# Interface swaps in a minibinder against a DUF4174 domain-containing protein

The target was a DUF4174 domain-containing protein from Rhodobacterales.

Target sequence: MPALACATTMATGPAMSDDGLFRELDADGGALEALQWRSRPVLVFTDDPANAAYRAQLAMLRETRSGLEERDIIVFRDTGPGGSLRARLQVEAFTLVLIGKDGGVKLRADHPVAPESLFSTIDRMPMRQREMSGE

Starting binder sequence: PASEEQMEKLIRQFIRFVKKHKLPVSSKELIEMLVEIAEAMNKAGADFEEILKAIKNPRLLRYLRALGKEERA

Here is the predicted structure of the unmutated complex.
Amino acid sequence: MPALACATTMATGPAMSDDGLFRELDADGGALEALQWRSRPVLVFTDDPANAAYRAQLAMLRETRSGLEERDIIVFRDTGPGGSLRARLQVEAFTLVLIGKDGGVKLRADHPVAPESLFSTIDRMPMRQREMSGE
Amino acid sequence: PASEEQMEKLIRQFIRFVKKHKLPVSSKELIEMLVEIAEAMNKAGADFEEILKAIKNPRLLRYLRALGKEERA
């Protein structure tokens, strides 16, 4: 498939340029697989879109767009109903999950997390440290 | 309940107010205050005076009143 080998600038780059930072999470999590090694998904789950912790969490993250972009973070929101991804992560109420570029769960919280805490968690990772030093 | 856009606006204003005035608020306290703002806006909508009536934390109430006065100036 020569097209797959030539697609260094596949639509993934332009889709990330401005309004791709906050996305809806599909129930099976298929979009996450495509992002492995490229992005650090932050998944924000709730059973109720009016949940105050959920709303506050998203509002806090929106105020830190540059910090999100610098660390290749994409925020995925999920208001239910559940699917296989929720079952694997055992999501029952408000939950935040940070996925590393390697696809592994790096942080899981059942309460809102300060964006600065997310950033410091990421900044301690070896891959992130290489990114910052290899500018 | 207030829209996402209305909530983002007030939360942005409050975060900036805390930073501008270097208020003595820890990260944990700030999160608790932001959650309370969101709770109040869920109940009261975007009407600032109605939001204030729903705020129980006296420090948060003082800070929001000060924010409101500064925004009118």
């Amino acid at each position: 498939m020569p097209a797959l080998a030539c697609a260094t600038t596949m639509a993934t780059g332009p889709a990330m340029s401005d309004d791709g930072l906050f996305r809806e999470l599909d129930a099976d999590g298929g979009a996450l697989e495509a992002l492995q090694w490229r992005s650090r998904p932050v998944l924000v789950f709730t059973d109720d879109p009016a949940n105050a912790a959920y709303r506050a969490q998203l509002a806090m993250l929106r105020e830190t767009r540059s910090g999100l972009e610098e660390r290749d973070i994409i925020v995925f929101r999920d208001t239910g109903p559940g699917g296989s991804l929720r079952a694997r992560l055992q999501v029952e109420a408000f939950t935040l999950v940070l996925i590393g570029k390697d696809g592994g769960v790096k942080l899981r919280a059942d309460h809102p997390v300060a964006p600065e805490s997310l950033f410091s968690t990421i900044d301690r990772m070896p891959m992130r440290q290489r990114e910052m030093s290899g500018e | 309940p207030a829209s996402e856009e209305q909530m983002e606006k007030l939360i942005r204003q409050f975060i900036r107010f805390v930073k501008k005035h270097k208020l003595p608020v820890s990260s944990k306290e700030l999160i608790e205050m932001l959650v309370e703002i969101a709770e109040a806006m869920n109940k009261a909508g975007a009407d600032f005076e109605e939001i204030l009536k729903a705020i129980k934390n006296p420090r948060l109430l003082r800070y929001l009143r000060a924010l409101g006065k500064e925004e009118r100036a």

Every structure described here, and every gain, loss or lack of effect, was computed rather than measured.

## 1. Arg16Asn, Ile31His and Asn42Tyr

Together, Arg16Asn, Ile31His and Asn42Tyr were predicted to be severely damaging, and the starting design remained the current lead. In that design, binder Arg16 formed a salt bridge with target Glu63, and Ile31 rested against target Met60, Pro112 and Ala114. Binder Asn42 hydrogen-bonded to the target's Arg55 and Ala50 backbone. The candidate could not be placed reliably on the target. A lost charge, a polar ring in a hydrophobic patch and added bulk at a hydrogen-bonding site were all plausible causes.

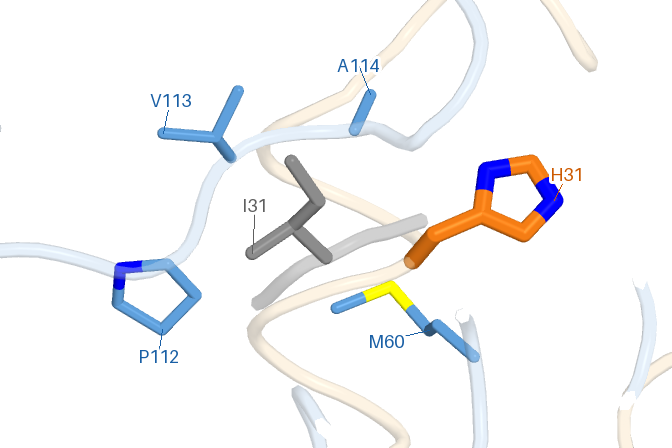
Ile31His overlaid on the earlier pose, with the old side chain in gray, the new one in orange, and target Met60, Pro112, Val113 and Ala114 in blue. The close-ups each come from a single predicted structure, whose polar contacts are dashed; the text counts only contacts that most of the models share.

## 2. Ser3Phe, Arg12His and Asn42Tyr

The candidate carrying Ser3Phe, Arg12His and Asn42Tyr was a much poorer predicted binder and was dropped. The backbone of binder Ser3, in the opening loop, had hydrogen-bonded to target Arg55, while Arg12 in helix 1 had lain against target Glu63. Again no dependable pose emerged. The recurrence of Asn42Tyr cast suspicion on that swap, although it was not tested alone.

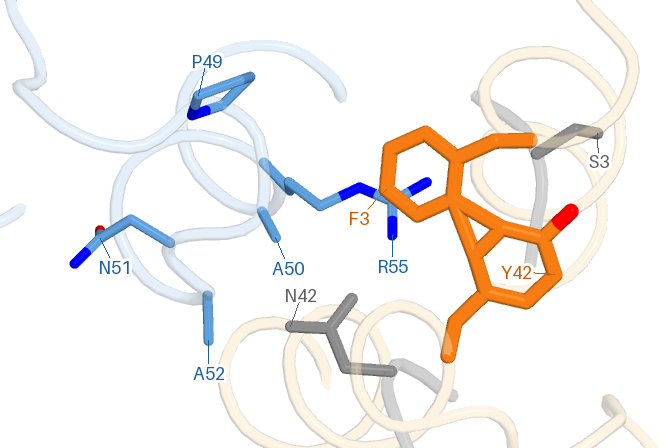
Asn42Tyr and Ser3Phe overlaid on the earlier pose, near target Ala50, Ala52 and Arg55.

## 3. Met7Ile and Lys9Gln

Met7Ile and Lys9Gln, both in helix 1, were jointly predicted to be advantageous and entered the current lead. The branched isoleucine packed against target Arg55, as the more flexible methionine had, and binder position 9 made no persistent contact in either form. The pose shifted: binder Glu4 gained packing and a salt bridge with target Arg55, and Arg12 reached target Arg62. Binder Ala2, Ser3 and Asn42 lost their hydrogen bonds to target Arg55. The benefit may have come from this reseating.

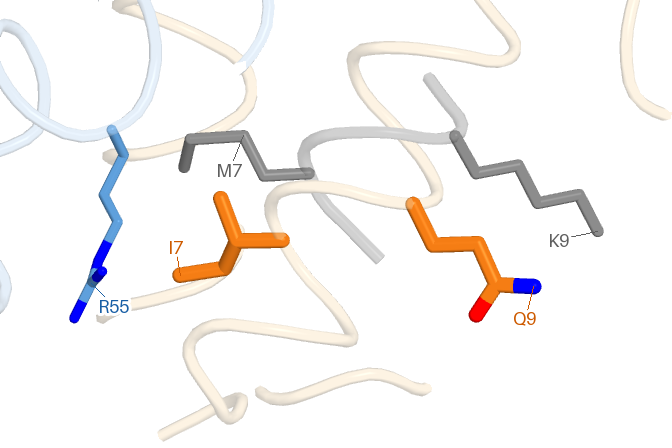
Met7Ile and Lys9Gln, shown with target Arg55.

## 4. Glu8Asp and Val35Lys

Pairing Glu8Asp with Val35Lys was predicted to be strongly deleterious, so the current lead stood. Binder Glu8 had packed against target Ala59 and Arg62 and formed a salt bridge with the latter; the shorter aspartate paired with target Arg55 instead. In helix 2, Val35 had only grazed target Ala52, Ala53 and Ala56, whereas lysine pressed against Ala52 and Ala53. Placing a charge on these alanines, which offer no countercharge, was probably costly.

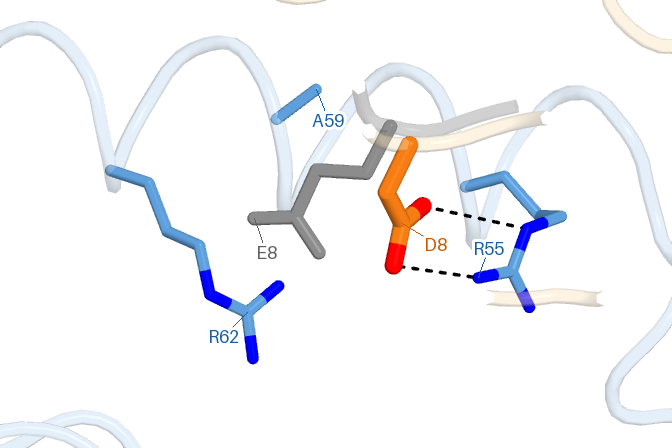
Glu8Asp beside target Arg55, Ala59 and Arg62.

## 5. Glu4Trp, Glu8Asp and Ala38Tyr

Glu4Trp, Glu8Asp and Ala38Tyr produced a far poorer predicted binder, which was not kept. Tryptophan lay against target Ala50 and Arg55 but could not retain the glutamate's salt bridges to target Arg55 and Arg77. Binder Asp8 again paired with target Arg55, and Tyr38 extended its packing from target Ala52 to Arg55 and Ala56. The binder moved, its Ile11 losing packing with target Ala59 and its Arg12 with target Arg62 and Glu63. The large rings may have displaced helix 1.

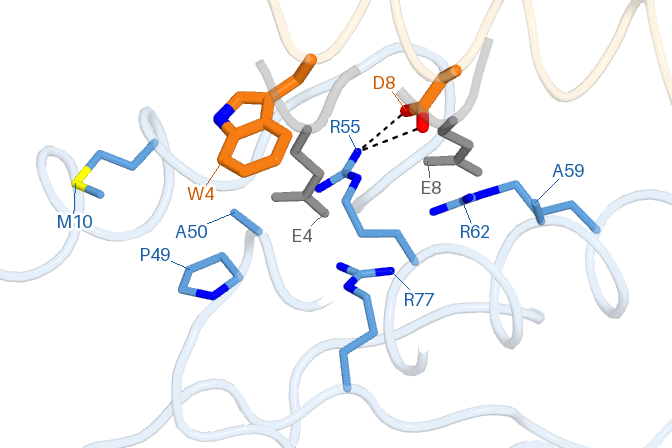
Glu4Trp and Glu8Asp among target Ala50, Arg55, Arg62 and Arg77.

## 6. Glu4Trp, Arg12Tyr and Val35Leu

The combination of Glu4Trp, Arg12Tyr and Val35Leu was predicted to be highly damaging and was discarded. In the current lead, binder Arg12 lay along target Ala59, Arg62 and Glu63, forming a salt bridge with the glutamate. The aromatic swaps removed both this charge and that of binder Glu4, a plausible reason why no reliable pose was found. The effect of leucine near the target's alanines could not be judged.

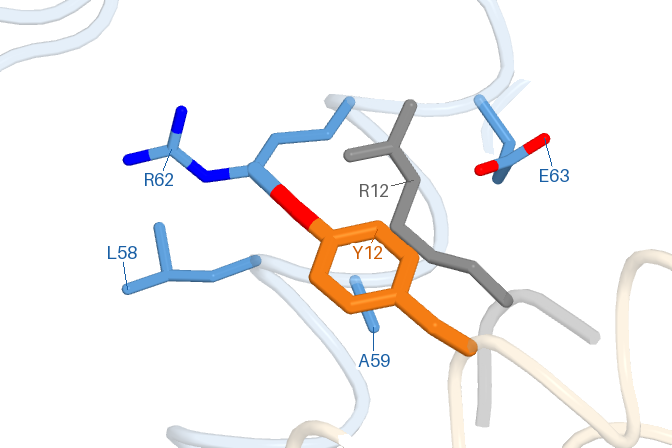
Arg12Tyr with target Leu58, Ala59, Arg62 and Glu63.

## 7. Glu5Phe and Ile31Met

With Glu5Phe and Ile31Met, the candidate was a much poorer predicted binder, and neither swap was retained. Binder Glu5 had brushed target Gly13 and Pro14, while phenylalanine found no stable partner. Binder Met31 kept target Met60 and Pro112 but exchanged Ala114 for Gln57, and binder Ile15 lost its packing against target Met60. An exposed aromatic ring or a less snug fit in the hydrophobic patch could have been responsible.

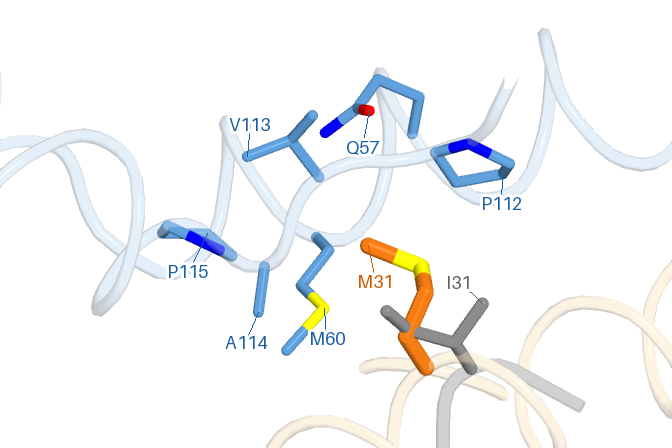
Ile31Met among target Gln57, Met60, Pro112 and Ala114.

## 8. Glu8Asp and Val35Ile

Glu8Asp with Val35Ile was predicted to be beneficial, and this candidate became the current lead. Binder Asp8 switched from target Arg62 to Arg55 as before, while Ile35 turned the valine's marginal contact into packing against target Ala52, Ala53 and Pro112. Candidate 4 differed only in having lysine at position 35, so the comparison isolated a strong preference for isoleucine over lysine. A hydrophobic side chain presumably suited this nonpolar surface better. The aspartate's own contribution remained unresolved.

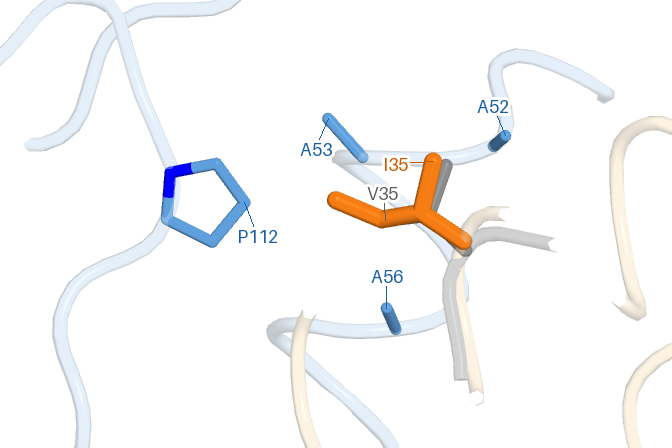
Val35Ile facing target Ala52, Ala53, Ala56 and Pro112.

## 9. Leu34Lys and Glu39Leu

The helix 2 swaps Leu34Lys and Glu39Leu were predicted to be severely deleterious as a pair and were rejected. Binder Leu34 had packed against target Ala56 and Met60, and Glu39 against target Ala52. The candidate had no trustworthy pose. Burying a lysine against the methionine seemed the likelier chemical problem, but the swaps were not separated.

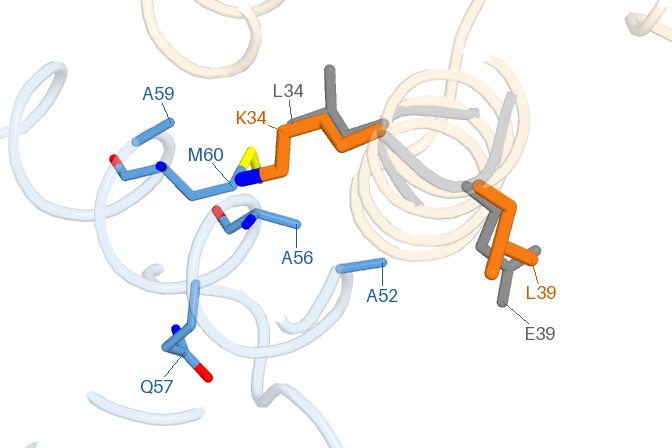
Leu34Lys and Glu39Leu overlaid on the earlier pose, with target Ala52, Ala56 and Met60.

## 10. Ile31Phe, Ile35Ser and Ala38Ile

Ile31Phe, Ile35Ser and Ala38Ile gave a poorer predicted binder, leaving the current lead in place. Phenylalanine spread over target Ala56, Gln57, Met60, Pro112 and Val113, and binder Ile38 reached target Arg55 and Ala56 as well as Ala52. The small, polar Ser35 kept only a faint touch on target Ala52, and binder Arg12 came close to the like charge of target Arg62. The broader packing apparently failed to offset these costs, or itself crowded the interface.

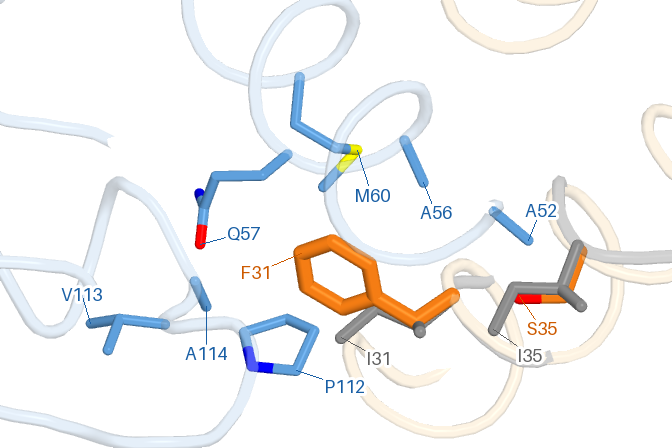
Ile31Phe and Ile35Ser, with the old binder overlaid on the new pose, near target Ala52, Ala56, Met60 and Pro112.

## 11. Glu5Lys and Ala54Ser

The candidate with Glu5Lys and Ala54Ser was a better predicted binder and took over as the current lead. Neither binder position had made a lasting contact. Afterward, Lys5 only skimmed target Met16, and Ser54 in binder helix 3 still had no partner, so direct contacts explained little. Elsewhere, binder Glu4 regained its salt bridge to target Arg77, Asp8 moved from target Arg55 to Arg62, and Ile11 returned to target Ala59. Reversing a neighboring charge may have helped reposition the acidic side chains.

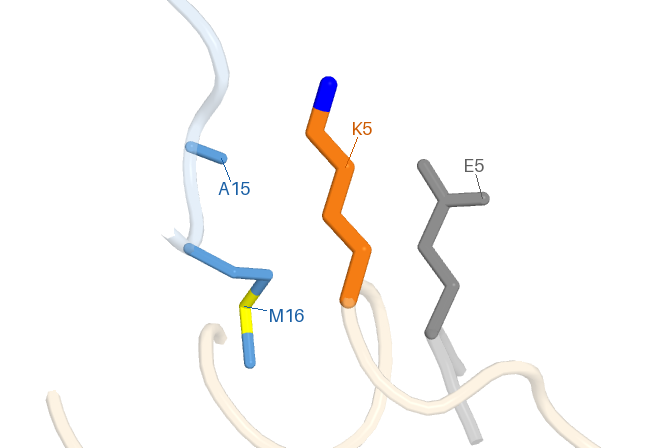
Glu5Lys near target Ala15 and Met16.

## 12. Asp8Met and Ser27Met

Introducing Asp8Met and Ser27Met was predicted to be very damaging, and the candidate was set aside. Binder Met8 traded the salt bridge with target Arg62 for packing against target Arg55, Leu58 and Ala59. In helix 2, Met27 settled onto target Ala114, which serine had scarcely reached. Since both glutamate and aspartate had paired with arginines from position 8, the loss of negative charge was a reasonable explanation.

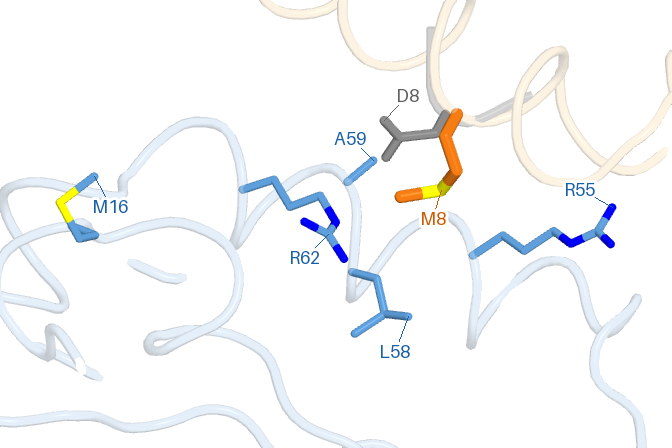
Asp8Met among target Arg55, Leu58, Ala59 and Arg62.

## 13. Ser3Ala and Ile35Phe

Ser3Ala and Ile35Phe were together predicted to be strongly deleterious and were not carried forward. Alanine lost the serine's slight contact with target Arg55. Phenylalanine added target Ala56 and Pro112 to the isoleucine's partners, Ala52 and Ala53. However, binder Glu4 lost its salt bridge to target Arg77, Asp8 switched from target Arg62 to Arg55, and Glu39 left target Ala52. The ring may have been too large for such closely apposed helices.

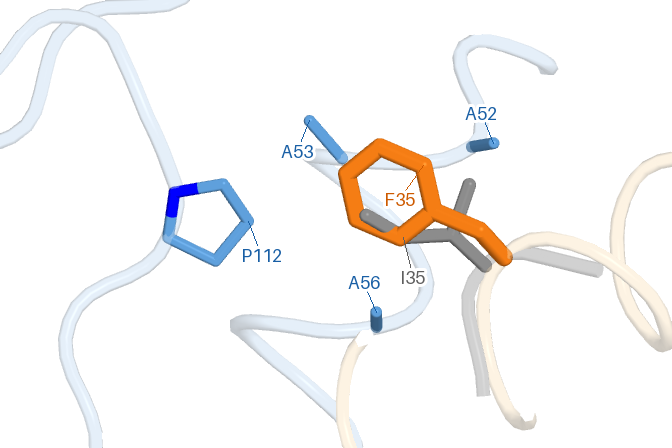
Ile35Phe against target Ala52, Ala53, Ala56 and Pro112.

## 14. Arg16Lys and Ser27Leu

Arg16Lys plus Ser27Leu yielded a far poorer predicted binder, and the current lead was unchanged. Binder Arg16 had both packed against target Glu63 and formed a salt bridge with it, but lysine hardly reached it. Binder Leu27 stayed at the fringe, near target Ala114 and Glu116. Positive charge alone seemed insufficient at position 16, perhaps because arginine is longer and hydrogen-bonds through a broader head group. A mostly exposed leucine could also have contributed.

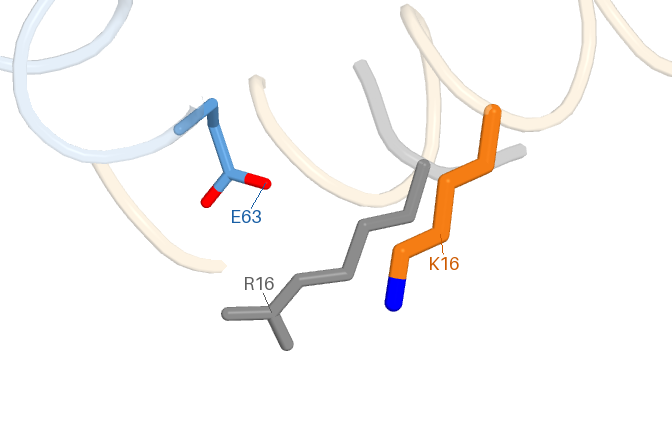
Arg16Lys beside target Glu63.

## 15. Glu4Arg and Leu34Pro

The candidate bearing Glu4Arg and Leu34Pro was a much poorer predicted binder and was dropped. Binder Glu4 had lain against target Arg55 and paired with target Arg77, while Leu34 had packed against target Met60. No credible pose remained. Either swap could have accounted for this: arginine would face like charges, and proline, lacking a backbone amide hydrogen, would tend to disrupt helix 2.

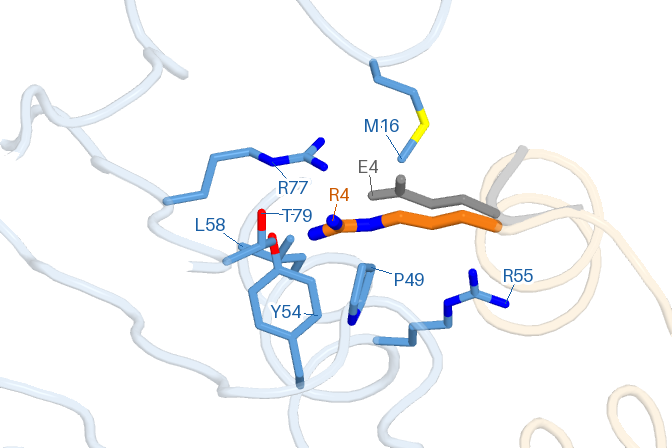
Glu4Arg overlaid on the earlier pose, near target Tyr54, Arg55 and Arg77.

## 16. Arg12Lys and Ala38Met

Combining Arg12Lys with Ala38Met was predicted to be highly deleterious, so the current lead was retained. Lysine gave up the arginine's packing along target Ala59, Arg62 and Glu63, and the salt bridge to Glu63 dwindled to a glancing contact. Binder Met38 reached beyond target Ala52 to Arg55 and Ala56. The pose shifted, and the salt bridges to target Arg62 and Arg77 were lost. The result suggested a need for arginine at position 12, a small residue at position 38, or both.

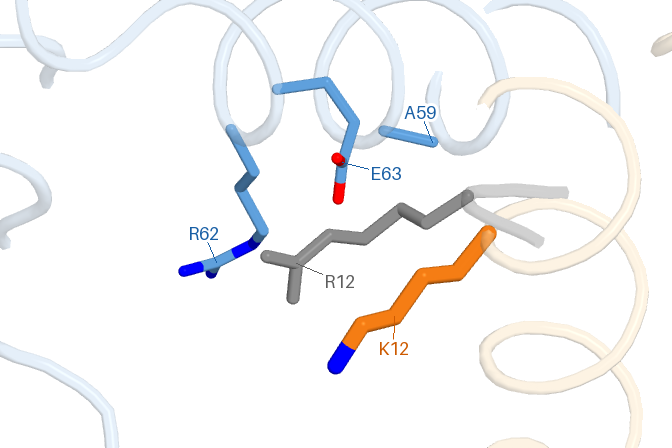
Arg12Lys with target Ala59, Arg62 and Glu63.

## 17. Ile7Val, Ile11Leu and Pro58Lys

Ile7Val, Ile11Leu and Pro58Lys were predicted to be advantageous as a set, and all joined the current lead. The smaller Val7 still packed against target Arg55, and Leu11 engaged that arginine while keeping target Ala59. Binder Ile15 and Leu34 gained packing against target Ala59 and Ala56, respectively. Position 58, in binder helix 4, had no consistent target contact before or after. Modest reshaping may have let the helices nest more closely, though an effect of Pro58Lys on the fold could not be excluded.

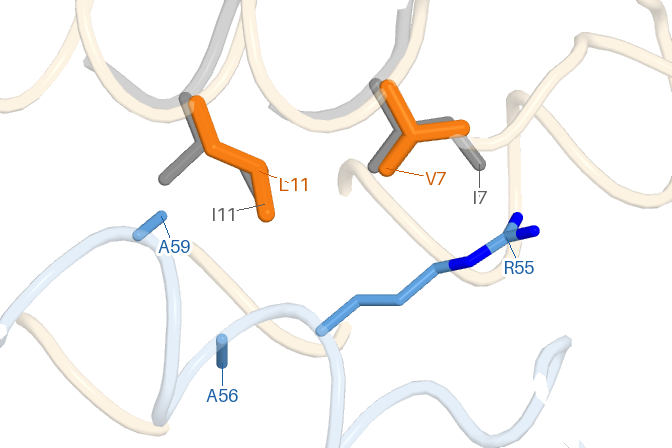
Ile11Leu and Ile7Val facing target Arg55, Ala56 and Ala59.

## 18. Lys19Phe, Ser27Thr and Ile35Val

The net effect of Lys19Phe, Ser27Thr and Ile35Val was predicted to be neutral, and the swaps were not adopted. Phenylalanine lost the lysine's faint contacts with target Glu63 and Thr64, while threonine, like serine, only grazed target Ala114 and Glu116. Binder Val35 packed against target Ala52 but no longer Ala53, and Leu34 lost target Ala56. Valine thus appeared adequate in this setting, despite the reduced packing.

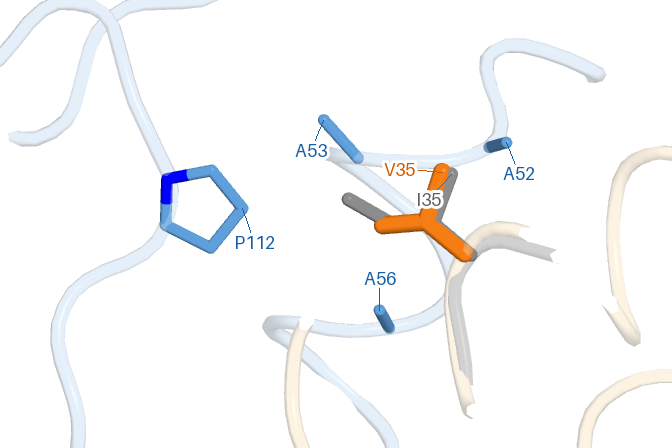
Ile35Val with target Ala52, Ala53, Ala56 and Pro112.

## 19. Val7Ala and Glu39Ile

Val7Ala and Glu39Ile were predicted to be tolerated, roughly matching the current lead without replacing it. Binder Ala7 still met target Arg55, and Ile39 rested on target Ala52 as glutamate had. Hydrogen bonds appeared between the binder's Ala2 backbone and target Arg55, and between binder Lys19 and the target's Glu63 backbone. Neither bulk at position 7 nor charge at position 39 seemed essential.

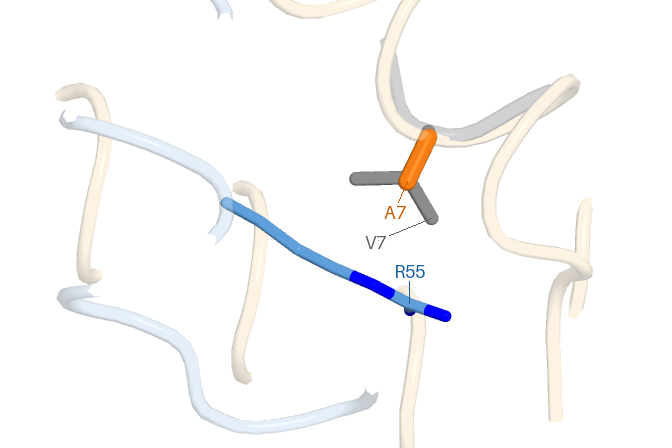
Val7Ala beside target Arg55.

## The final design and what the predictions favored

Candidate 17 was the best overall and a far better predicted binder than the starting design, from which it differed by Glu5Lys, Met7Val, Glu8Asp, Lys9Gln, Ile11Leu, Val35Ile, Ala54Ser and Pro58Lys.

Final binder sequence: PASEKQVDQLLRQFIRFVKKHKLPVSSKELIEMLIEIAEAMNKAGADFEEILKSIKNKRLLRYLRALGKEERA

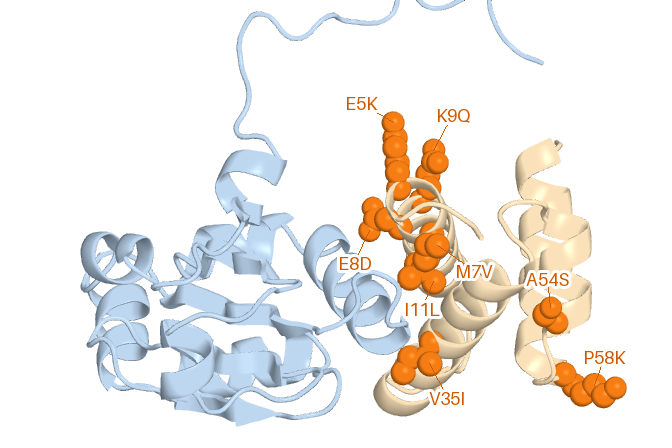
The final complex, with the target in pale blue, the binder in pale orange and the side chains that differ from the start as orange spheres.

Because swaps came in groups, most preferences at single positions were inferred. Along binder helix 1, the predictions favored complementary charges: glutamate at position 4 for target Arg77, an acidic residue at 8 for target Arg62, and arginines at 12 and 16 for target Glu63. Between them, aliphatic side chains at 7, 11 and 15 covered target Arg55, Ala59 and Met60.

On helix 2, they favored compact hydrophobic packing: isoleucine at 31 against target Met60, Pro112 and Ala114, leucine at 34 against target Ala56 and Met60, and isoleucine or valine at 35 with alanine at 38 against target Ala52. Asparagine at 42 supplied hydrogen bonds to the target's Ala50 backbone and Arg55. Binder positions 7, 19 and 39 allowed some variation.

The predictions disfavored candidates that removed the paired charges, replaced the arginines at 12 or 16 with lysine, put polar or charged residues or proline into the hydrophobic face, or carried bulky side chains at 35, 38 or 42. Extra contact from a larger residue was no guarantee of better predicted binding, which tended instead to follow small changes that preserved the charge pairing and the close fit of the helices.